The target is a Phage-Barnase-EndoU-ColicinE5/D-RelE-like nuclease domain-containing protein from Fibrobacter.

Target sequence: MSKTNSGLFNTNPLSPIAKKAFIQELRNRGEKFNEEKIVFITKDATGQIIWLEKGNNLVGLEHIIQRHSEHFEKAFGFKQEQIPNFLENIISYGEIVSNRIIIKKGRKCFERKYKYNGKYYILAGIGSNGFVVSAYPTTK

Starting nanobody, numbered sequentially along the chain: EVQLVESGGGLVQAGESLRLSCAASGSTSGIGIMGWYRQPPGKQREGVAAIYRAGTAVYAESVKGRFAISKANAKNTVYLQMNSLRPEDTAVYYCKVMSEFGQYWGQGTQVTVSS

This is the structural model for those sequences.
Amino acid sequence: MSKTNSGLFNTNPLSPIAKKAFIQELRNRGEKFNEEKIVFITKDATGQIIWLEKGNNLVGLEHIIQRHSEHFEKAFGFKQEQIPNFLENIISYGEIVSNRIIIKKGRKCFERKYKYNGKYYILAGIGSNGFVVSAYPTTK
Amino acid sequence: EVQLVESGGGLVQAGESLRLSCAASGSTSGIGIMGWYRQPPGKQREGVAAIYRAGTAVYAESVKGRFAISKANAKNTVYLQMNSLRPEDTAVYYCKVMSEFGQYWGQGTQVTVSS
């Protein structure tokens, strides 16, 4: 039996329930976000809401695909269409192995490294509010 | 590898309560989300409740206000307190754990609510 390859890219049946709850939490905080452009919204091990929007060439999924889809294929063997679900899973379930505060254009951001399934590592650039700017494969 | 053992199911009357437990063993470091799903007779498995690593709980609308999920991290155990049970809550209840190593299911425990 394939034991847990489904855990890399599977949808969680509770994801719609969690999405609704977390969107309301963002709304209650007064955060600006484009609800219809949300690719995923979750919480990582810090308890912070982390969300990815479709974005553009500078931030979000479009940026990740444009800049890093080849990295994901070379490092992990993932096709481009698998990247969004993988990112949701590693951010939701993965271990945070480092979290650096950086200043980018005068604003605080996080460089947060996640480990998943014993062997997958990514570095995510995350705004102080939890918005995913970028993400890509990295090493330990 | 993670192994899950559910307990606490049974037969009860409408309006009564049950508490389900699910103990995780094996490679339990890295468990991120624990939850409960159910499969009513003749229907597909559906999500009931989940608890995230930092303690946030989410619930299906049909059980919100009646069910409460909690966890004991030191025991790698998740609980589902089911109050004000109704006949439509009748199902096999499954524990699910989502970890850095993958997703794992328990074998299920039957809950039957008679009117």
């Amino acid at each position: 039996m394939s034991k847990t390859n489904s855990g890399l890219f599977n949808t969680n049946p509770l994801s719609p329930i969690a999405k609704k709850a977390f969107i309301q939490e963002l709304r209650n905080r007064g955060e600006k976000f484009n609800e219809e452009k949300i690719v995923f919204i979750t919480k990582d091990a810090t308890g912070q809401i982390i969300w990815l929007e479709k974005g553009n060439n500078l931030v979000g999924l479009e940026h990740i695909i444009q800049r890093h889809s080849e990295h994901f294929e070379k490092a992990f063997g993932f096709k481009q269409e698998q990247i969004p679900n993988f990112l949701e899973n590693i951010i939701s379930y993965g271990e945070i192995v480092s979290n650096r505060i950086i200043i980018k254009k005068g604003r605080k951001c996080f460089e947060r490294k996640y480990k998943y399934n014993g062997k997958y590592y990514i570095l995510a650039g995350i705004g102080s509010n939890g918005f995913v700017v970028s993400a890509y494969p990295t090493t330990k | 590898e993670v192994q899950l053992v559910e307990s606490g199911g049974g037969l009860v009357q409408a309006g009564e309560s049950l508490r389900l437990s699910c103990a995780a063993s094996g490679s339990t470091s890295g468990i991120g989300i624990m939850g409960w799903y159910r499969q009513p007779p003749g229907k597909q498995r559906e999500g009931v409740a989940a608890i995230y690593r930092a303690g946030t709980a989410v619930y299906a609308e049909s059980v919100k206000g009646r069910f409460a999920i909690s966890k004991a991290n030191a025991k790698n155990t998740v609980y589902l307190q089911m109050n004000s049970l109704r006949p439509e809550d009748t199902a096999v209840y499954y524990c699910k754990v989502m970890s850095e190593f993958g997703q794992y299911w328990g074998q299920g425990t039957q809950v039957t609510v008679s009117s």

All structures and binding effects described here are predicted by computation, and none is measured in a laboratory.

## Design 1: positions 54, 100 and 103

The binder takes tyrosine in place of Ala54 in CDR2, with aspartate in place of Glu100 and histidine in place of Gln103 in CDR3. Predicted affinity falls sharply. In the starting nanobody, Ala54 grazes target residues Ala45 to Gly47, Glu100 lies against target Tyr116, and Gln103 meets target Asn10. The variant cannot be placed reliably, so no single mutation can be blamed. The starting nanobody remains the working design.

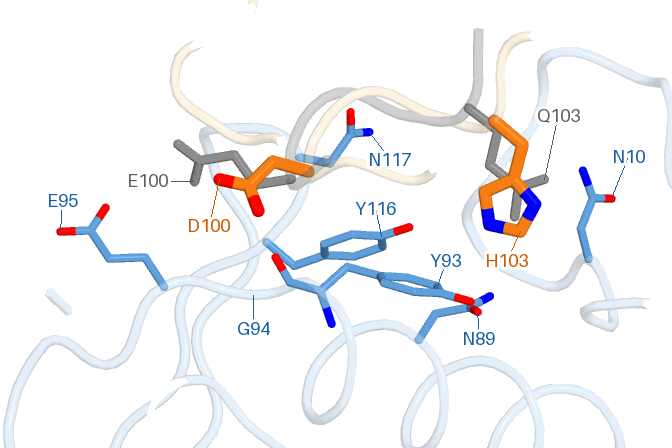
Aspartate in place of Glu100 and histidine in place of Gln103 near target Asn10, Tyr116 and Asn117, with old side chains gray, new ones orange and target residues blue. Only one of the repeated predictions is pictured each time, with dashes for its possible hydrogen bonds; the description keeps to bonds found in a majority of the models.

## Design 2: position 52

With leucine in place of Tyr52 in CDR2, the nanobody is predicted to bind much worse, and the mutation is dropped. Tyr52 rests on Ala18 and Phe22 of a target helix. No dependable binding arrangement emerges for leucine, suggesting that a smaller hydrophobic group cannot stand in for the broad ring.

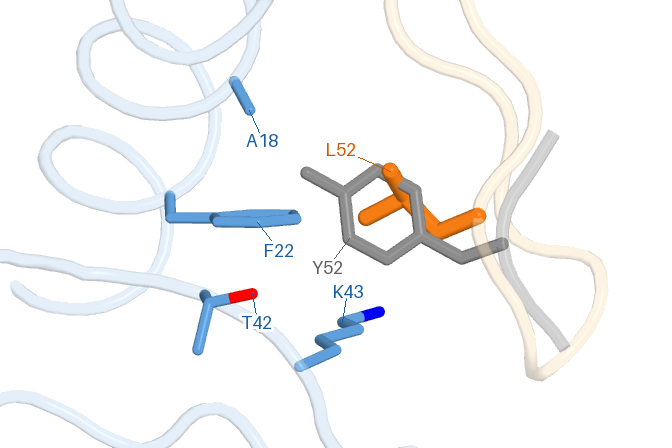
Leucine in place of Tyr52, beside target Ala18 and Phe22.

## Design 3: positions 33, 53 and 56

This design has phenylalanine in place of Ile33 in CDR1, plus methionine in place of Arg53 and aspartate in place of Thr56 in CDR2. The set is predicted to destabilize the complex severely and is discarded. Originally, Ile33 and Arg53 both touch target Tyr93, Arg53 hydrogen-bonds to the target's Gly94 backbone, and Thr56 bonds to target Lys43. A methionine side chain cannot donate arginine's bond, but with the variant's placement uncertain, the cause stays open.

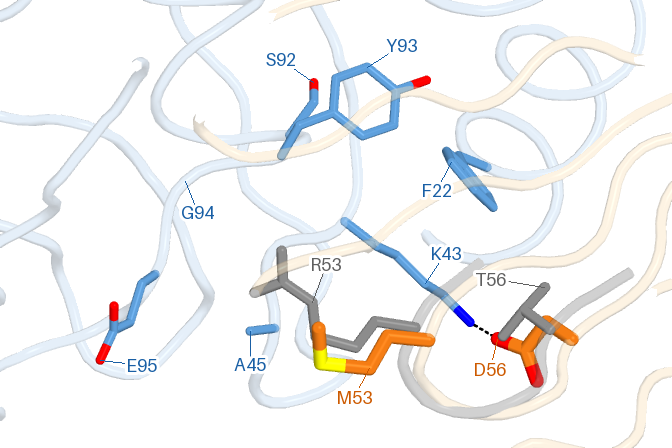
Methionine in place of Arg53 and aspartate in place of Thr56, with target Lys43, Tyr93 and Gly94.

## Design 4: positions 33 and 58

Aspartate goes in place of Ile33, and threonine in place of Val58 in CDR2. Predicted affinity is far lower, and neither is kept. Ile33 normally contacts target Tyr93, while Val58 covers target Ala18 and Phe22. Adding polarity at these largely nonpolar contacts is plausibly costly, though there is no trustworthy model of the variant complex to show it.

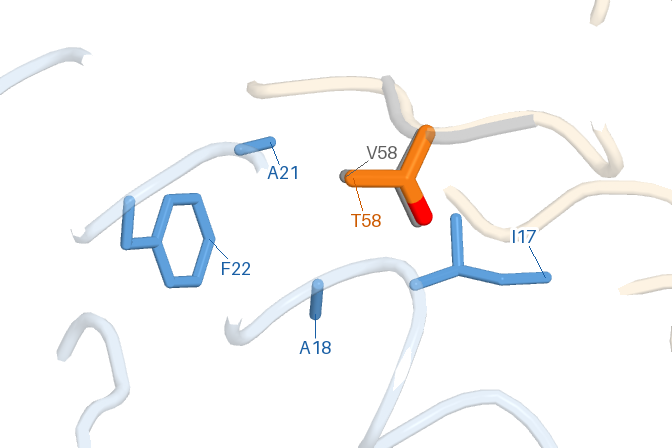
Threonine in place of Val58, overlaid on the working design's pose near target Ala18 and Phe22.

## Design 5: position 53

Lysine in place of Arg53 leaves predicted affinity about the same. Lysine still reaches target Ala45 but gives up arginine's contact with target Tyr93 and its bond to the Gly94 backbone. Those interactions seem dispensable here, perhaps because a long, positive side chain remains. The working design keeps arginine.

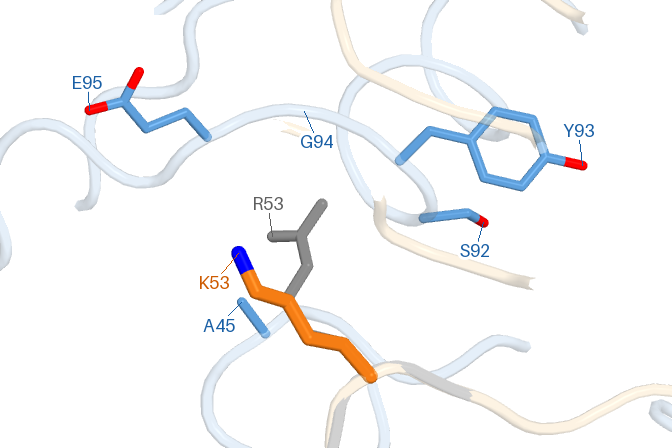
Lysine in place of Arg53, with target Ala45, Tyr93 and Gly94.

## Design 6: positions 54, 58 and 100

The mutations are asparagine in place of Ala54, leucine in place of Val58 and glycine in place of Glu100. Predicted affinity falls steeply, and all are dropped. Glycine removes the side chain that meets target Tyr116 and may loosen CDR3, while leucine may fit the target's Ala18 and Phe22 less well than valine. Both ideas are tentative because the variant finds no convincing position on the target.

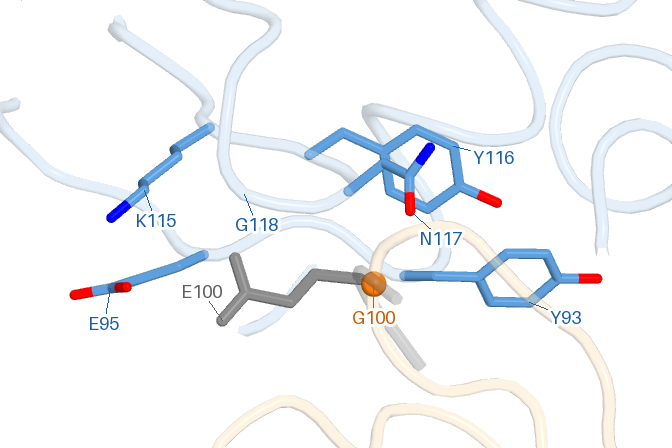
Glycine in place of Glu100, overlaid on the working design's pose near target Glu95, Tyr116 and Asn117.

## Design 7: positions 56 and 100

With serine in place of Thr56 and isoleucine in place of Glu100, predicted affinity rises, and this becomes the working design. Ser56 keeps the hydrogen bond to target Lys43 but no longer touches Phe22. Ile100 sits against target Ile90 and Tyr116, without glutamate's backbone bond to target Asn117. Binder Arg53 also loses its bond to target Gly94.

Glu100 holds a negative charge close to target Glu95, so relief of that repulsion may outweigh the lost bonds, although the two mutations are not tested separately.

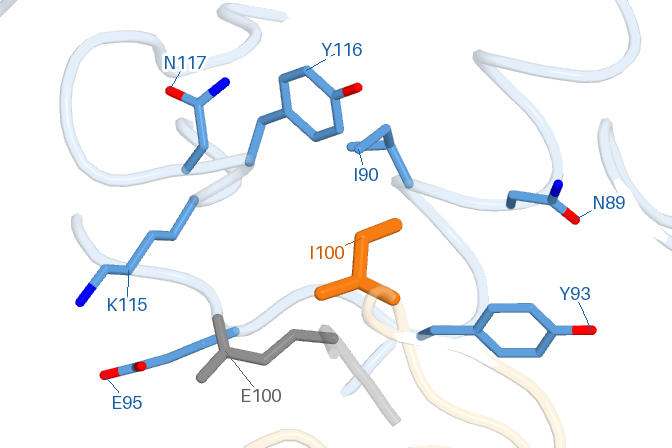
Isoleucine in place of Glu100, among target Ile90, Glu95 and Tyr116.

## Design 8: position 100

Glutamine in place of Ile100 is predicted to stabilize the complex further and is carried forward. It leaves target Ile90, contacts Tyr93, Tyr116 and Asn117, and hydrogen-bonds to the Asn117 backbone. Binder Arg53 gains contact with target Tyr93 and bonds to the backbones of Ile91 and Ser92. Glutamine probably suits this site because it offers glutamate's reach and a hydrogen-bond donor without the negative charge.

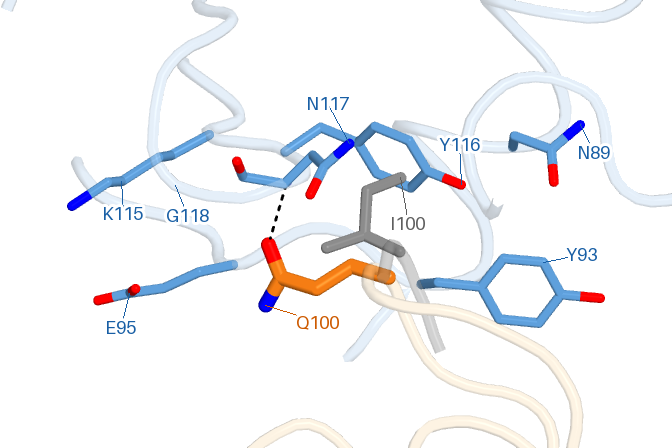
Glutamine in place of Ile100, with target Tyr93, Tyr116 and Asn117.

## Design 9: positions 58 and 99

Isoleucine in place of Val58 accompanies proline in place of Ser99 in CDR3. The nanobody is predicted to bind much worse, so neither stays. Ile58 retains target Ile17, Ala18 and Phe22 but loses Ala21. Position 99 only skims the target with either residue, yet binder Arg53 loses its contact with target Tyr93 and its bonds to Ile91 and Ser92, hinting at an indirect effect.

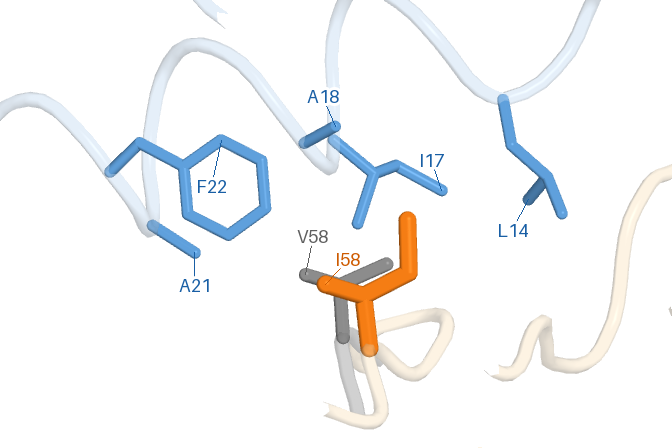
Isoleucine in place of Val58, facing target Ile17, Ala18, Ala21 and Phe22.

## Design 10: position 99

Proline in place of Ser99 now appears alone. Predicted affinity again falls sharply, and serine stays. Pro99 only brushes target Asn10 and Tyr93, but the same Arg53 interactions disappear, and a new bond from the binder's Gly102 backbone to target Asn10 does not compensate. Proline restricts the backbone and lacks an amide hydrogen, so it may reshape CDR3 and shift how the binder sits. It could account for the previous result without any harm from Ile58.

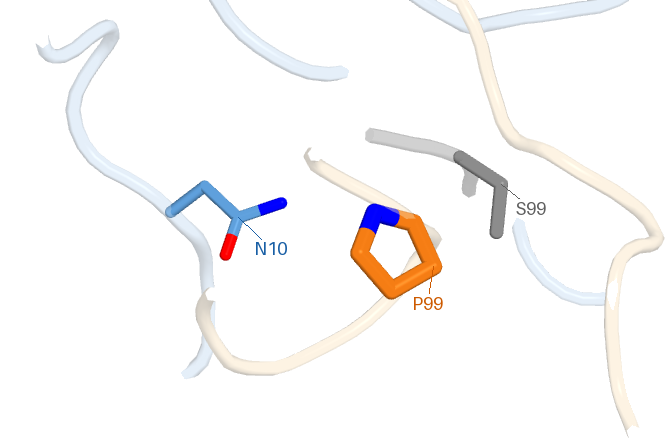
Proline in place of Ser99, near target Asn10.

## Design 11: position 56

With glycine in place of Ser56, predicted affinity is far lower, and the working design is unchanged. Serine both touches and hydrogen-bonds to target Lys43, whereas glycine hardly reaches it. Binder Arg53 also loses its bond to target Ile91. The missing hydroxyl is a likely cause, possibly along with a more flexible CDR2.

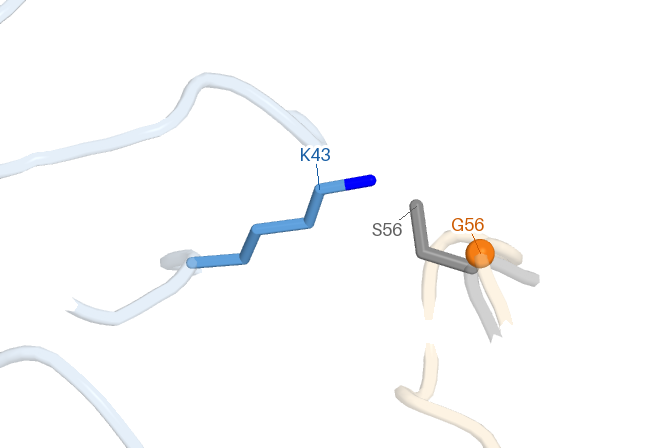
Glycine in place of Ser56, beside target Lys43.

## Design 12: position 56

Arginine in place of Ser56 is predicted to destabilize the complex greatly and is rejected. The variant has no reliable bound structure. A bulky positive group replaces the small hydrogen-bonding partner of target Lys43, so charge repulsion and crowding are reasonable suspects.

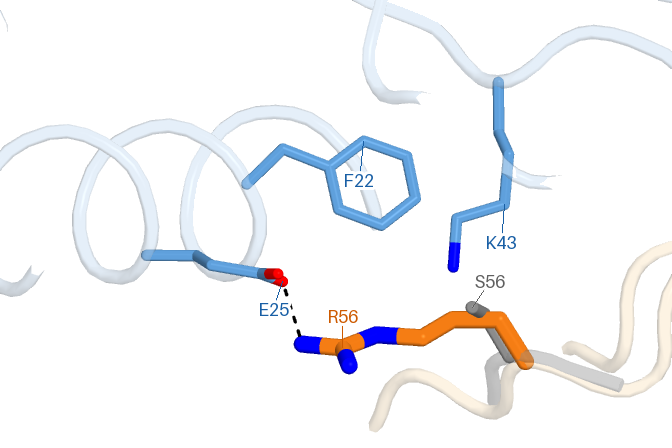
Arginine in place of Ser56, with target Phe22, Glu25 and Lys43.

## Design 13: position 101

CDR3 receives aspartate in place of Phe101. Predicted affinity falls, and the mutation is set aside. The phenyl ring lies against target Asn117, while aspartate makes only glancing contact with target Lys3, Ser6 and Asn117. Binder Arg53 also loses its hydrogen bonds to the target backbone, so the cost may extend beyond the mutated site.

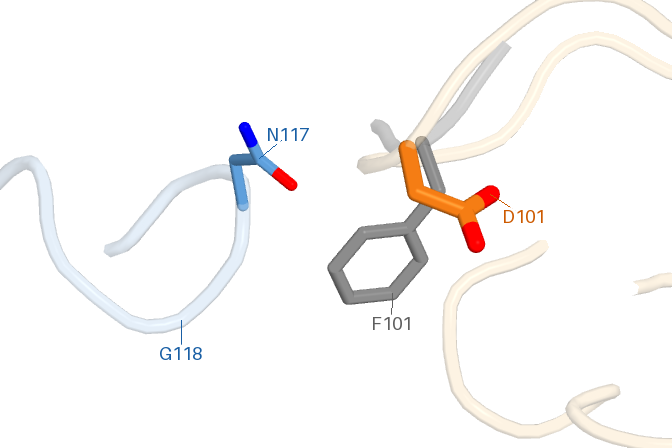
Aspartate in place of Phe101, near target Asn117 and Gly118.

## Design 14: positions 54 and 99

This design pairs arginine in place of Ala54 with proline in place of Ser99. It is predicted to bind far worse and is not kept. Where alanine scarcely makes contact, Arg54 lies along target Thr46 and Gly47 and bonds to the Thr46 backbone. Binder Phe101 also gains target Gly118. However, Pro99 has no lasting contact, and bonds from Arg53 to target Ile91 and from Gln100 to target Asn117 vanish. Proline is damaging alone, so this outcome says little about Arg54.

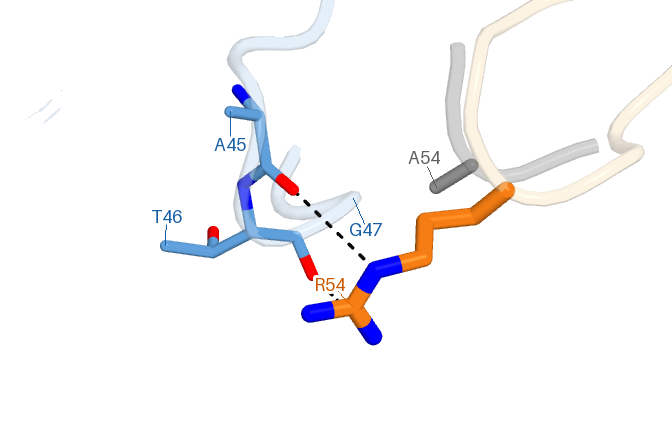
Arginine in place of Ala54, beside target Ala45, Thr46 and Gly47.

## Design 15: position 104

With phenylalanine in place of Tyr104 in CDR3, predicted affinity is essentially unchanged, and tyrosine stays. The ring exchanges contacts with target Ser2 and Thr4 for contact with Lys3. The hydroxyl appears to matter little at the target's N-terminal end.

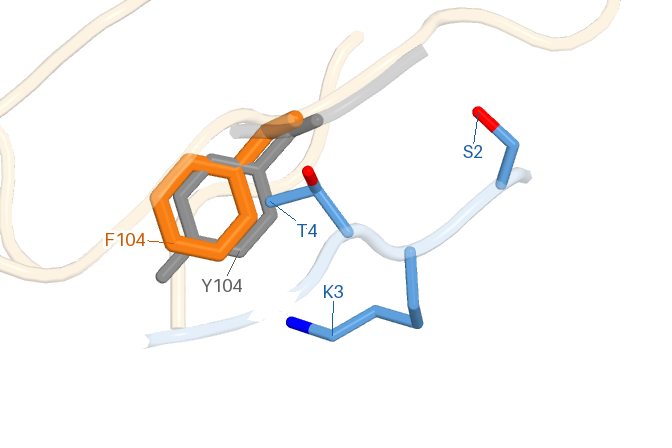
Phenylalanine in place of Tyr104, with target Ser2, Lys3 and Thr4.

## Design 16: position 52

Arginine goes in place of Tyr52. Predicted affinity falls steeply, so tyrosine is retained. As with leucine, the variant cannot be positioned with confidence. Neither an aliphatic nor a charged replacement serves, which suggests that the target surface at Ala18 and Phe22 prefers the aromatic ring.

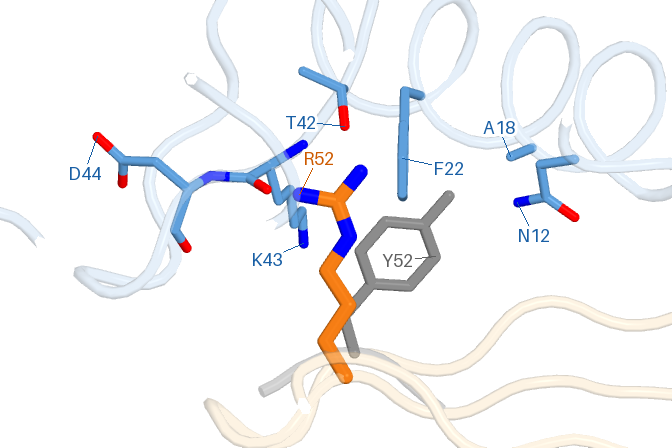
Arginine in place of Tyr52, overlaid on the working design's pose near target Ala18, Phe22 and Lys43.

## Design 17: positions 54, 57 and 101

The binder takes arginine in place of Ala54, threonine in place of Ala57 in CDR2, and valine in place of Phe101. Predicted affinity is much higher, making this the working design. Arg54 again settles against the target's Thr46 and Gly47 loop and bonds to the Thr46 backbone. Position 57 has no persistent target contact before or after, and Val101 only grazes target Tyr116 and Asn117.

Elsewhere, binder framework residue Tyr37 gains a bond to the target's Pro13 backbone. Gln100 trades its contact with target Tyr116 and its side-chain bond to Asn117 for contact with Gly94 and a backbone bond with Tyr93. Arg53 loses its bond to target Ile91. Arginine's reach is an appealing explanation for the gain, but the smaller Val101 may also let CDR3 resettle, and no mutation can be credited alone.

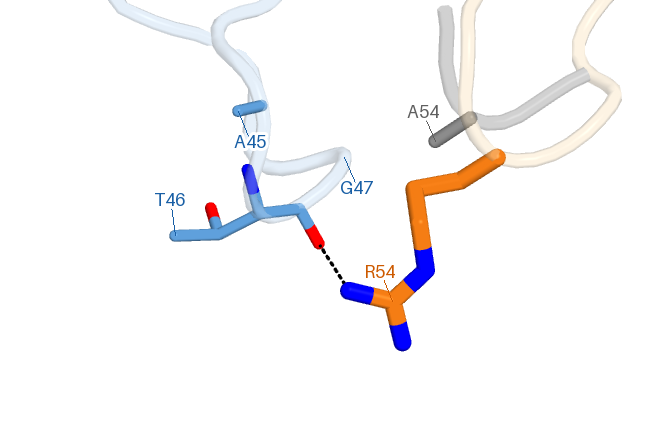
Arginine in place of Ala54, alongside the target loop of Ala45, Thr46 and Gly47.

## Design 18: positions 56, 100 and 101

Glutamate in place of Ser56, asparagine in place of Gln100 and leucine in place of Val101 are together predicted to destabilize the complex strongly. None is adopted. Glu56 forms a salt bridge with target Lys43, Asn100 preserves glutamine's contacts, and Leu101 remains marginal, so the local contacts do not explain the loss. A shift around target Leu14 may contribute: binder Ile33 and Tyr52 lose contact with it, while Tyr37 gains it and moves its hydrogen bond from target Pro13 to Asn12.

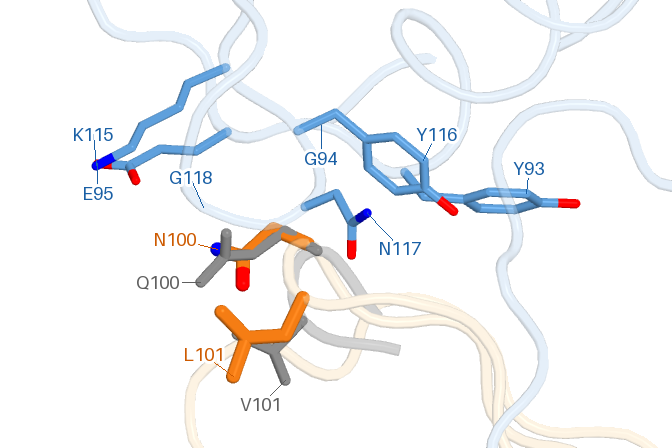
Asparagine in place of Gln100 and leucine in place of Val101, with target Tyr93, Gly94, Glu95 and Asn117.

## The final design and what the target favors

Design 17 is the best overall, with predicted affinity far higher than the starting nanobody's. It carries Arg54, Ser56, Thr57, Gln100 and Val101.

Final sequence: EVQLVESGGGLVQAGESLRLSCAASGSTSGIGIMGWYRQPPGKQREGVAAIYRRGSTVYAESVKGRFAISKANAKNTVYLQMNSLRPEDTAVYYCKVMSQVGQYWGQGTQVTVSS

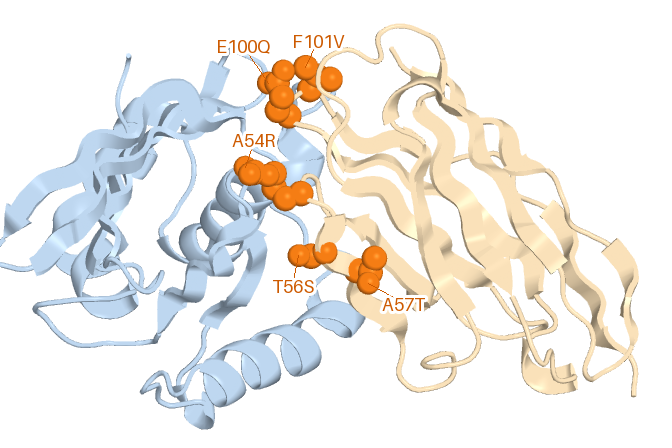
The whole final complex, with the target pale blue, the binder pale orange and side chains that differ from the start as orange spheres.

The predictions favor a nonpolar core, with binder Ile33 and Met98 against target Leu14 and Tyr93, and binder Tyr52 and Val58 against target Phe22. The evidence is clearest for keeping tyrosine at position 52, while the roles of the others rest on contacts or combined mutations.

Around that core, they favor hydrogen bonds to the target backbone. Long, positive side chains at binder positions 53 and 54 reach target Ser92 to Gly94 and Thr46, respectively, and binder Tyr37 reaches target Pro13. A small hydroxyl side chain suits position 56, facing target Lys43, and neutral glutamine does best of the residues tried at position 100, beside target Glu95. Position 101 accommodates valine in the final combination, and position 104 accepts tyrosine or phenylalanine.

The predictions disfavor proline at binder position 99, leucine or arginine at 52, glycine or arginine at 56, aspartate at 101 and, less certainly, a negative charge at 100. They also favor judging the whole interface, since a design can gain a hydrogen bond or salt bridge and still be predicted to bind far worse.